Mutating a minibinder against a Desulfobacterales sensor histidine kinase

The target is a sensor histidine kinase from Desulfobacterales, possibly just one domain of it: MDINGENALKFSGKMTASISHELKNVLAIINENAGLLEDLCAMAEGGRPVDPGRIKTAAGKMIKQVQRGDRIISRLNKFAHSVDDLDCDVDVNDIILLVSGLSGRIALMRGINLETVQTSDPVIISTNPFLLETLIWLFLDFSMTAAGEGKTVSVTTGKQNENFVVRFSKLKGLAGMQRQSFPGENEESLLAALNATATVDSAAEEIVVSFN

The starting binder is: SEERRERIRERIRELSSGFQVMLANIEAGLRRLDEGNIEELAEDFREVLRNPEETVEILEEIIEDLEEELR

This is the structural model for those sequences.
């Protein structure tokens, strides 16, 4: 297994651990409220008055968790499909949304606010979707460290000098990390495989990945 | 392998179906509450209690297969 495969496996391990934790939490909350509802129904069967509002409240909490679970499953499905083809046309915005969604709990635990542009012009490239996800994750992970006191990472797409770009911005701690080896060997290997280059601009507080 | 990838896809569909079954039982219980049928209400919520363990097992199988596919 080469260095790109090793980084992709580590990325997958982090994402599946996050998915597992979130979905088990959804199921635990559903189970807790279902147990409460079973208890309330047993009281009513025994002739004791039960407020229908309590039943509706607990059921409402369960419905919200089912909806949250559906969103987690949708991301899992997209993630699993990203290994199907080694080369296909992808919208980079969709990849950013997927990786950002999968990283949501990790960002929350690190105290980082992830901002993505809700709408953007399509950025269609022919690439390996899973390696692209891995690259976006490595840059996002570093950017979360580089956010510094601002505690925000903004991820956007655009076009610069006729090349499609992904911009990691609002990195207020970036200047303090000039001695860090980033992009390092892991990032450079993925960049090369994806025909991409990266620029670190401490003055602009951003990192830009450019696709040729 | 293609066989493992197809198994992953099928298990994800099973996971999604399990969540839809939970939703259907919750909604059935709410309808029975409006009808005053307490005995059938309890059964709808008991069915929700059965789904979480099966759902966790399916999730764990998906994760194991994904890890093997990437090795």
């Amino acid at each position: 297994m080469d260095i790109n495969g090793e980084n992709a496996l580590k990325f997958s391990g982090k994402m599946t651990a996050s998915i597992s934790h979130e979905l088990k939490n959804v199921l635990a909350i559903i189970n807790e409220n279902a147990g409460l509802l079973e208890d309330l129904c047993a009281m009513a069967e025994g002739g004791r008055p039960v407020d229908p509002g309590r039943i509706k409240t607990a059921a409402g909490k369960m419905i919200k968790q089912v909806q949250r679970g559906d969103r987690i499953i949708s991301r899992l499905n997209k993630f699993a499909h990203s290994v199907d083809d080694l080369d296909c046309d992808v919208d980079v915005n969709d990849i950013i949304l997927l990786v950002s969604g999968l990283s949501g709990r990790i960002a929350l635990m690190r105290g980082i606010n992830l901002e993505t542009v809700q709408t953007s012009d399509p950025v269609i490239i022919s690439t390996n979707p899973f390696l692209l996800e891995t690259l976006i994750w490595l840059f996002l992970d570093f950017s979360m460290t580089a956010a510094g006191e601002g505690k925000t990472v903004s991820v956007t797409t655009g076009k610069q000098n006729e090349n499609f770009v992904v911009r990691f911005s609002k990195l207020k701690g970036l200047a303090g990390m000039q001695r860090q080896s980033f992009p390092g060997e892991n990032e450079e290997s993925l960049l090369a495989a994806l025909n991409a280059t990266a620029t670190v601009d401490s003055a602009a507080e951003e990192i830009v990945v450019s696709f040729n | 392998s293609e066989e493992r990838r197809e198994r992953i896809r099928e298990r994800i569909r099973e996971l999604s179906s399990g969540f839809q079954v939970m939703l259907a039982n919750i909604e059935a219980g709410l309808r029975r509450l409006d009808e005053g049928n307490i005995e059938e209400l309890a059964e709808d919520f008991r069915e929700v209690l059965r789904n979480p363990e099966e759902t966790v097992e399916i999730l764990e199988e998906i994760i194991e297969d994904l890890e093997e596919e990437l090795r």

All structures here are computed, so read every effect on binding as a prediction rather than a measurement.

The first candidate carries p.Glu60Tyr in the binder's third helix, and its predicted affinity is higher. Glu60 forms a salt bridge with target Lys24, whereas tyrosine both hydrogen-bonds to that lysine and packs against it. Lysine has a long hydrocarbon stem beneath its charged tip, and tyrosine probably benefits from engaging both. Binder Val56 also gains contact with the same lysine. This candidate becomes the parent sequence.

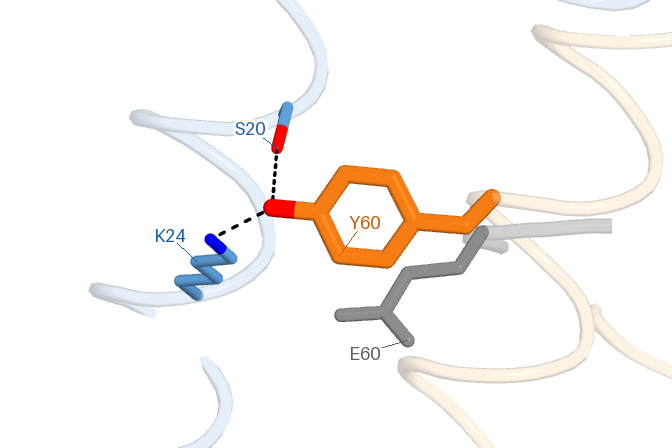
The p.Glu60Tyr site with target Ser20 and Lys24, showing the old side chain in gray, the new one in orange and target residues in blue. Here and below, any dashes link polar atoms that lie close in one sampled model; the discussion ignores those that don't recur across predictions.

With p.Glu39Asp/p.Leu59Asn, in the second and third helices, predicted affinity is lower. Position 39 only grazes the target with either side chain. Leu59 rests on target Ser20 and Leu23, while asparagine meets target Leu27 instead. Putting a polar amide among leucines is the likelier cost, although neither mutation is tested alone. The parent sequence is kept.

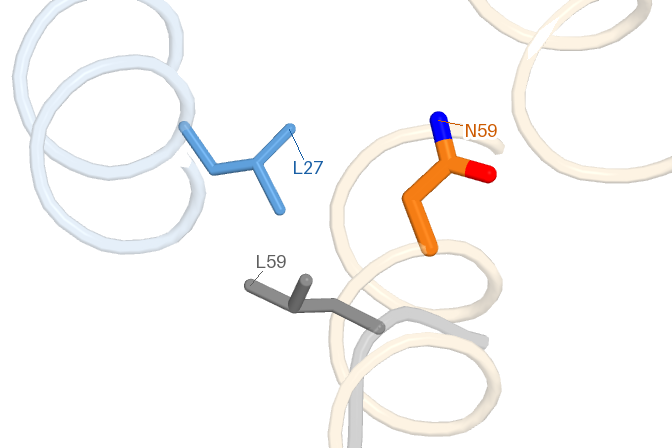
The p.Leu59Asn site with target Leu27, the old binder overlaid on the new pose.

Introducing p.Leu41Arg into the second helix gives far lower predicted affinity. Leu41 lies against target Cys41, but arginine finds no stable partner. The binder shifts, and its Phe19 and Leu33 lose contact with target Leu23 and Pro52, respectively. A long, charged side chain seems to unsettle the fit well beyond its own position, and the mutation is dropped.

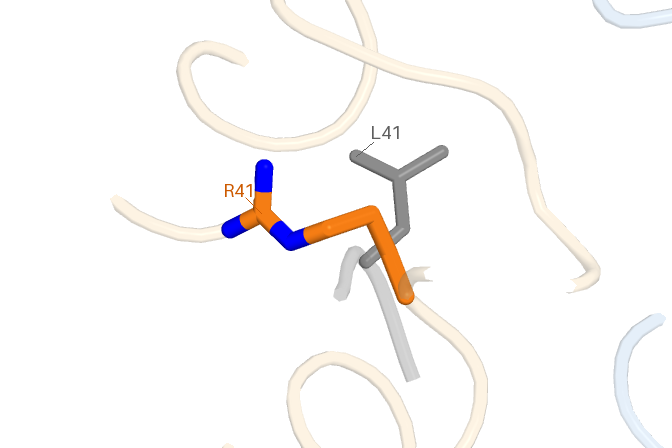
The p.Leu41Arg site, with the old binder overlaid on the new pose and no target residue near enough to draw.

For p.Ile26Met, in the first helix, predicted affinity is much lower. Ile26 nestles against target Ala59, Met62 and Ile63. The candidate cannot be placed reliably on the target, so methionine's contacts are unknown. Both residues are hydrophobic, which suggests that this patch favors isoleucine's compact, branched shape over a longer, flexible chain. Isoleucine stays.

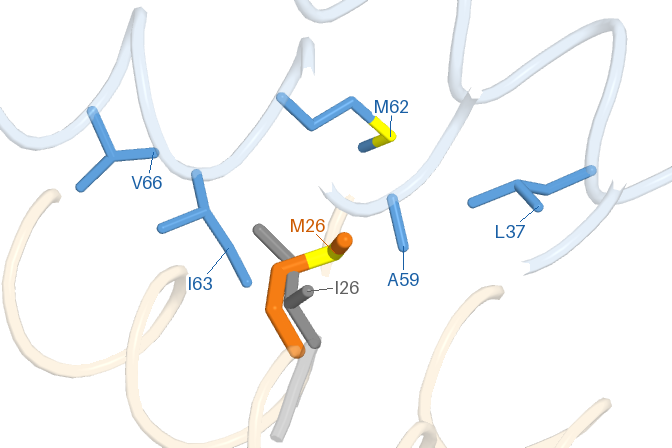
The p.Ile26Met site with target Leu37, Ala59, Met62, Ile63 and Val66.

The candidate p.Ala42Leu/p.Leu49Phe changes two residues of the second helix, and predicted affinity is far lower. In the parent sequence, Ala42 touches target Cys41, and Leu49 touches target Asn31 and Ala34. No dependable binding arrangement emerges for the candidate. Both replacements add bulk, so crowding is plausible, but either could be responsible. Neither is kept.

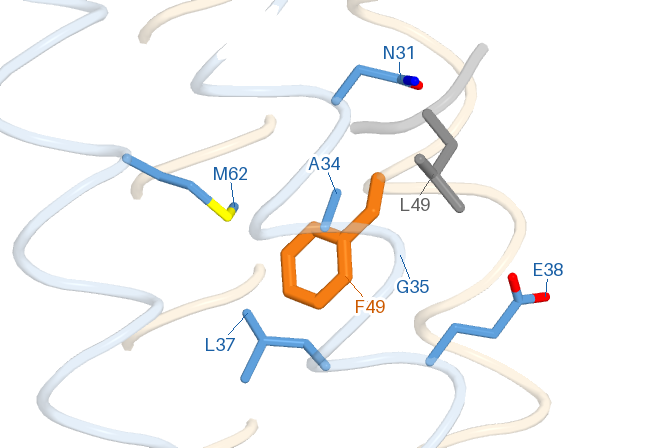
The p.Leu49Phe site with target Asn31, Ala34, Gly35, Leu37, Glu38 and Met62, the candidate overlaid on the parent's pose.

Combining p.Leu30Tyr/p.Ala42Gln, in the first and second helices, leaves predicted affinity much lower. Tyr30 keeps leucine's contacts with target Lys56 and Ala59, reaches target Ile63, and hydrogen-bonds to the backbone of that lysine. Gln42, like alanine, touches target Cys41. However, binder Ile26 loses target Ala59, and binder Phe45 loses target Cys41 and Ile55. One or both larger residues may prop the surfaces apart, showing how a new hydrogen bond can accompany a poorer overall fit. The pair is discarded.

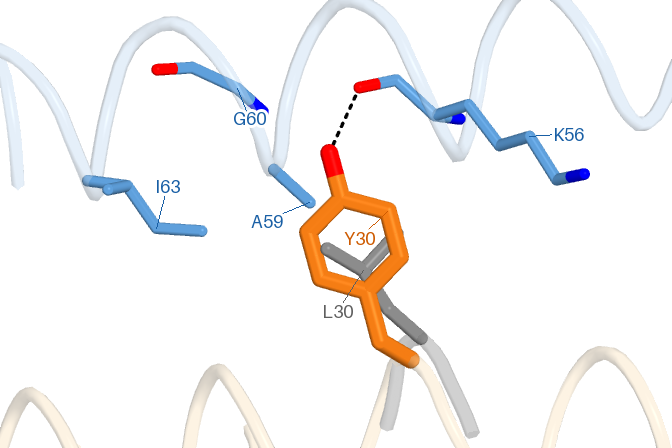
The p.Leu30Tyr site with target Lys56, Ala59, Gly60 and Ile63.

Next comes p.Phe45Trp in the second helix, for which predicted affinity is far lower. Phe45 sits against a nonpolar patch formed by target Leu37, Cys41 and Ile55. With tryptophan, the binder's position becomes uncertain. The larger double ring probably fits this space poorly, and the parent sequence is unchanged.

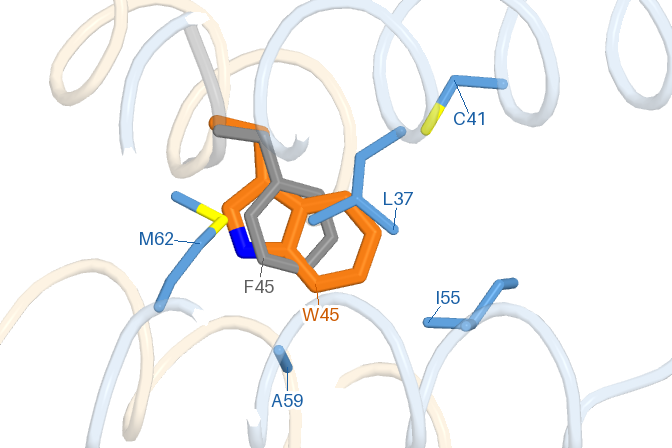
The p.Phe45Trp site with target Leu37, Cys41, Ile55, Ala59 and Met62.

Predicted affinity for p.Ile12Leu/p.Phe45Tyr is much lower as well. Ile12, in the first helix, normally lies against target Leu76 and Asn77, but this candidate yields no trustworthy complex to compare. Tyrosine, like tryptophan, brings extra size and a polar group to the nonpolar patch around binder position 45. That may explain the result, though the altered branching at position 12 could also contribute. Both mutations are set aside.

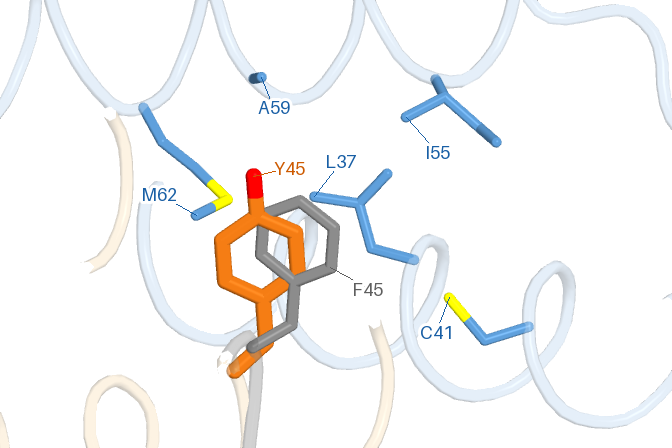
The p.Phe45Tyr site with target Leu37, Cys41, Ile55, Ala59 and Met62, the candidate overlaid on the parent's pose.

Placing p.Glu67Pro in the third helix results in far lower predicted affinity. Glu67 only brushes target Leu9 and Thr16, and proline actually makes firmer contact with that threonine. But proline lacks the backbone amide hydrogen that a helix uses for hydrogen bonding, so distortion is a likely cause. Distant contacts rearrange too, with binder Leu41 leaving target Cys41. Glutamate is retained.

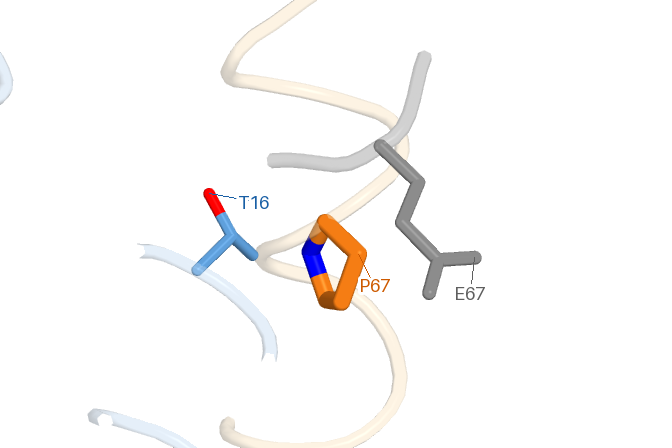
The p.Glu67Pro site with target Thr16, the old binder overlaid on the new pose.

With p.Arg9Leu, early in the first helix, predicted affinity is lower. Arg9 leans on target His81 and forms a salt bridge with target Asp84. Leucine preserves the histidine contact but cannot pair with the acid. The binder shifts, and its Arg5 also loses the aspartate. Positive charge appears to help anchor this end, so arginine remains.

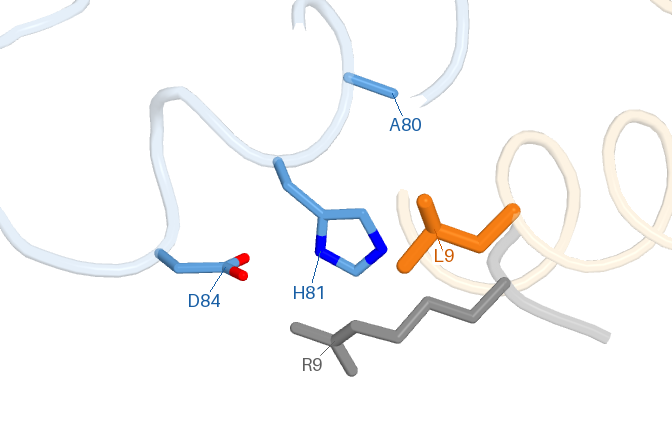
The p.Arg9Leu site with target Ala80, His81 and Asp84.

The pair p.Leu15Phe/p.Leu41Phe, in the first and second helices, has much lower predicted affinity. Binder Leu15 contacts target Ile73, and binder Leu41 contacts target Cys41. With both phenylalanines present, the model settles on no reliable placement. Rigid rings may be too bulky at one or both sites, and the parent sequence stands.

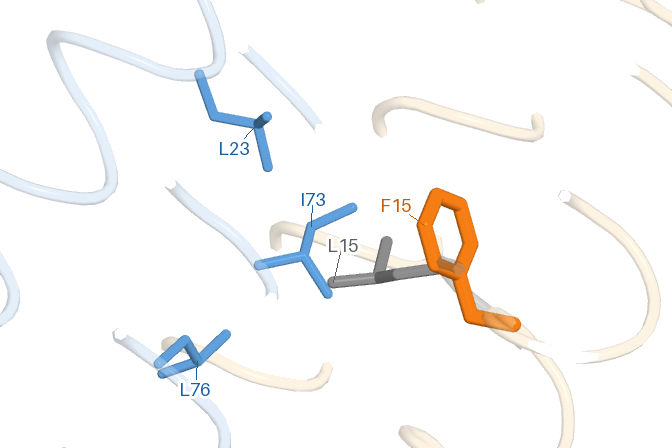
The p.Leu15Phe site with target Leu23, Ile73 and Leu76, the candidate overlaid on the parent's pose.

For p.Leu33Phe, near the end of the first helix, predicted affinity is higher. Leucine touches target Pro52, Ile55 and Lys56, while phenylalanine keeps to the proline and isoleucine. Aromatic faces often stack well on proline rings, which may help here. Nearby, binder Ile38 and the backbone of binder Glu40 gain contact with target Glu45, although binder Phe45 loses target Ile55. This candidate is the new parent sequence.

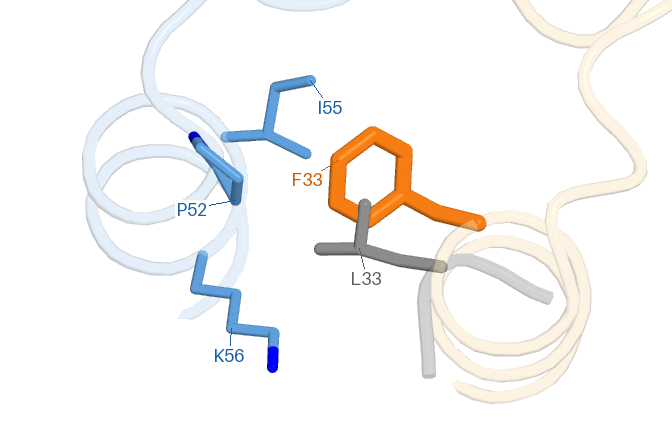
The p.Leu33Phe site with target Pro52, Ile55 and Lys56.

Applying p.Leu41Ala/p.Leu49Ala to the second helix gives higher predicted affinity. Ala41 hardly reaches target Cys41, which binder Ile38 now contacts. In the current parent sequence, Leu49 touches target Leu27, Ile30 and Asn31, and alanine keeps only the asparagine. The lost contacts do not explain the improvement. Smaller side chains may let the helix settle more comfortably, which would fit the earlier results with larger residues here. Both mutations are carried forward, with their separate contributions unknown.

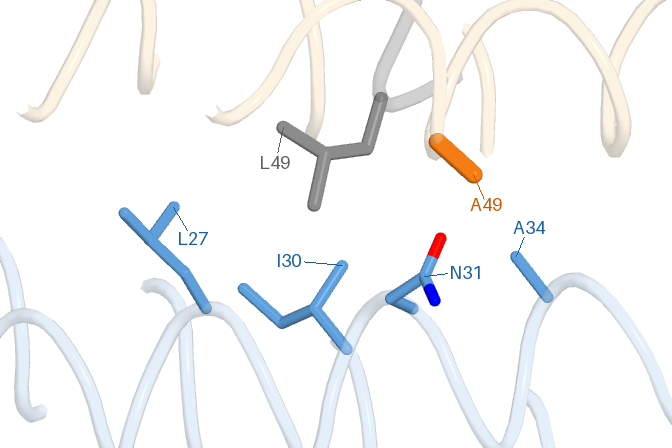
The p.Leu49Ala site with target Leu27, Ile30, Asn31 and Ala34.

The mutation p.Glu67Tyr leaves predicted affinity about the same. Tyrosine rests against target Leu9, which glutamate only skims, and binder Leu70 gains target Val83. These peripheral contacts apparently add little. The contrast with proline suggests that an intact helix matters more here than the side chain's contacts. The parent sequence keeps glutamate.

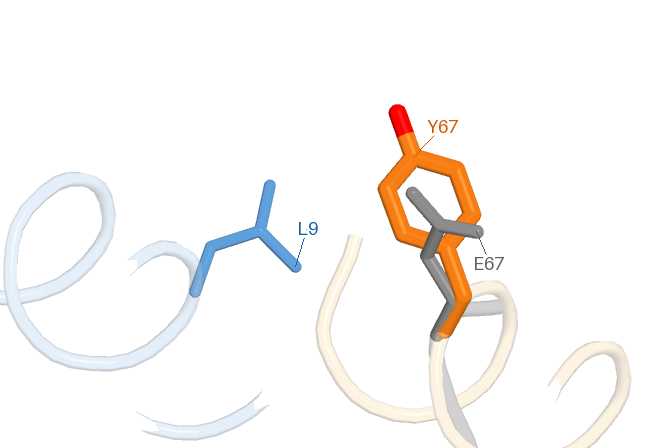
The p.Glu67Tyr site with target Leu9.

With p.Ile63Val in the third helix, predicted affinity is lower. Both side chains touch target Thr16, but valine is one carbon smaller and may fill the space less well. Elsewhere, binder Ala49 loses target Asn31, and binder Asp34 loses its salt bridge to target Lys56, so the cause need not be local. The mutation is not adopted.

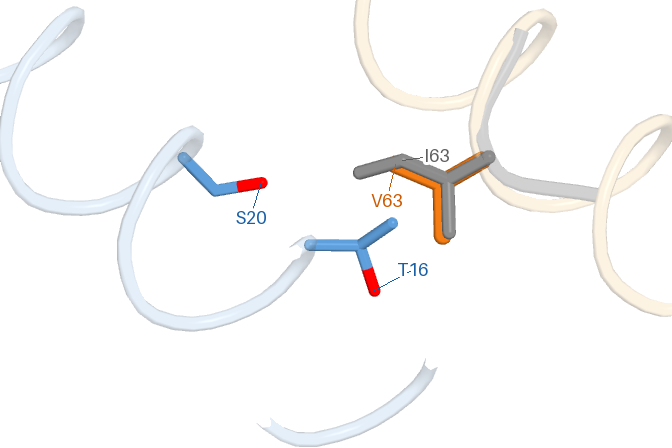
The p.Ile63Val site with target Thr16 and Ser20.

After p.Gln20Asn in the first helix, predicted affinity is essentially unchanged. Gln20 hydrogen-bonds to target Asp70, while the shorter asparagine makes no lasting contact. The salt bridge between binder Asp34 and target Lys56 disappears here too, suggesting that neither polar link is essential. Glutamine is kept.

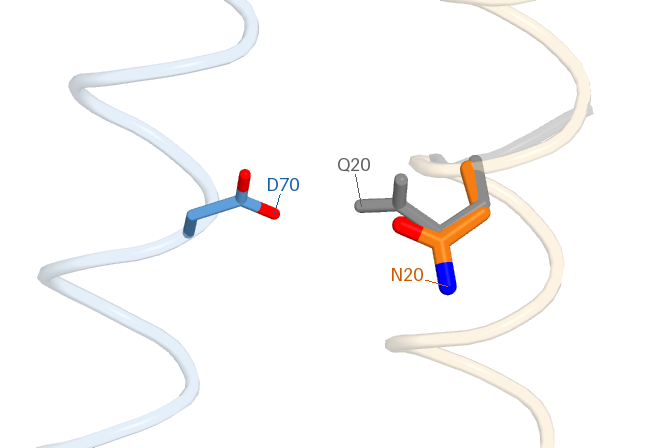
The p.Gln20Asn site with target Asp70.

The best design is therefore p.Leu33Phe/p.Leu41Ala/p.Leu49Ala/p.Glu60Tyr. Its interface is modeled with confidence, and its predicted affinity is far higher than that of the starting binder.

Its sequence is: SEERRERIRERIRELSSGFQVMLANIEAGLRRFDEGNIEEAAEDFREVARNPEETVEILYEIIEDLEEELR

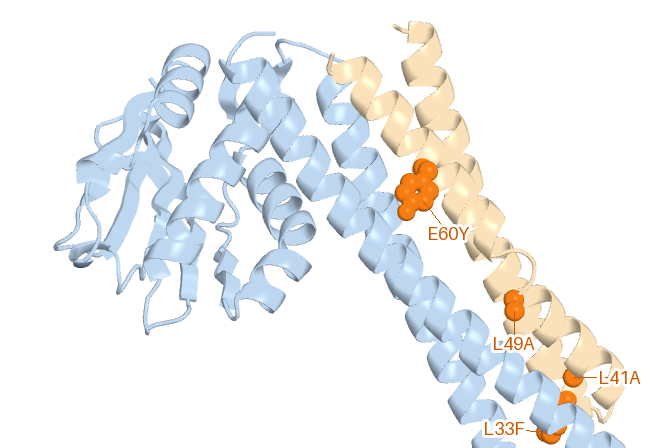
The whole complex, with the target in pale blue, the binder in pale orange and side chains that differ from the start as orange spheres.

Against this target, the predictions favor a closely fitted hydrophobic face. On the binder's first helix, that means branched Ile26 against target Ala59, Met62 and Ile63, and aromatic Phe33 against target Pro52 and Ile55. Binder Phe19 also lies in a broad patch including target Leu23, Val26, Val66 and Ile73, although it is never mutated. On the second helix, they favor Phe45 against target Leu37 and Cys41, flanked by small residues at binder positions 41 and 49 and probably 42. On the third, they favor isoleucine over valine at binder position 63, against target Thr16, and probably a nonpolar residue at 59, against target Leu23.

Among polar contacts, the predictions favor a positive residue at binder position 9, facing target Asp84, and a tyrosine at 60 that both packs against and hydrogen-bonds to target Lys24. Binder positions 20 and 67 offer some freedom. The predictions argue against proline at 67, arginine at 41, methionine at 26 and a larger ring at 45, and, less certainly because those mutations come in pairs, against added bulk at 15, 30, 42 and 49.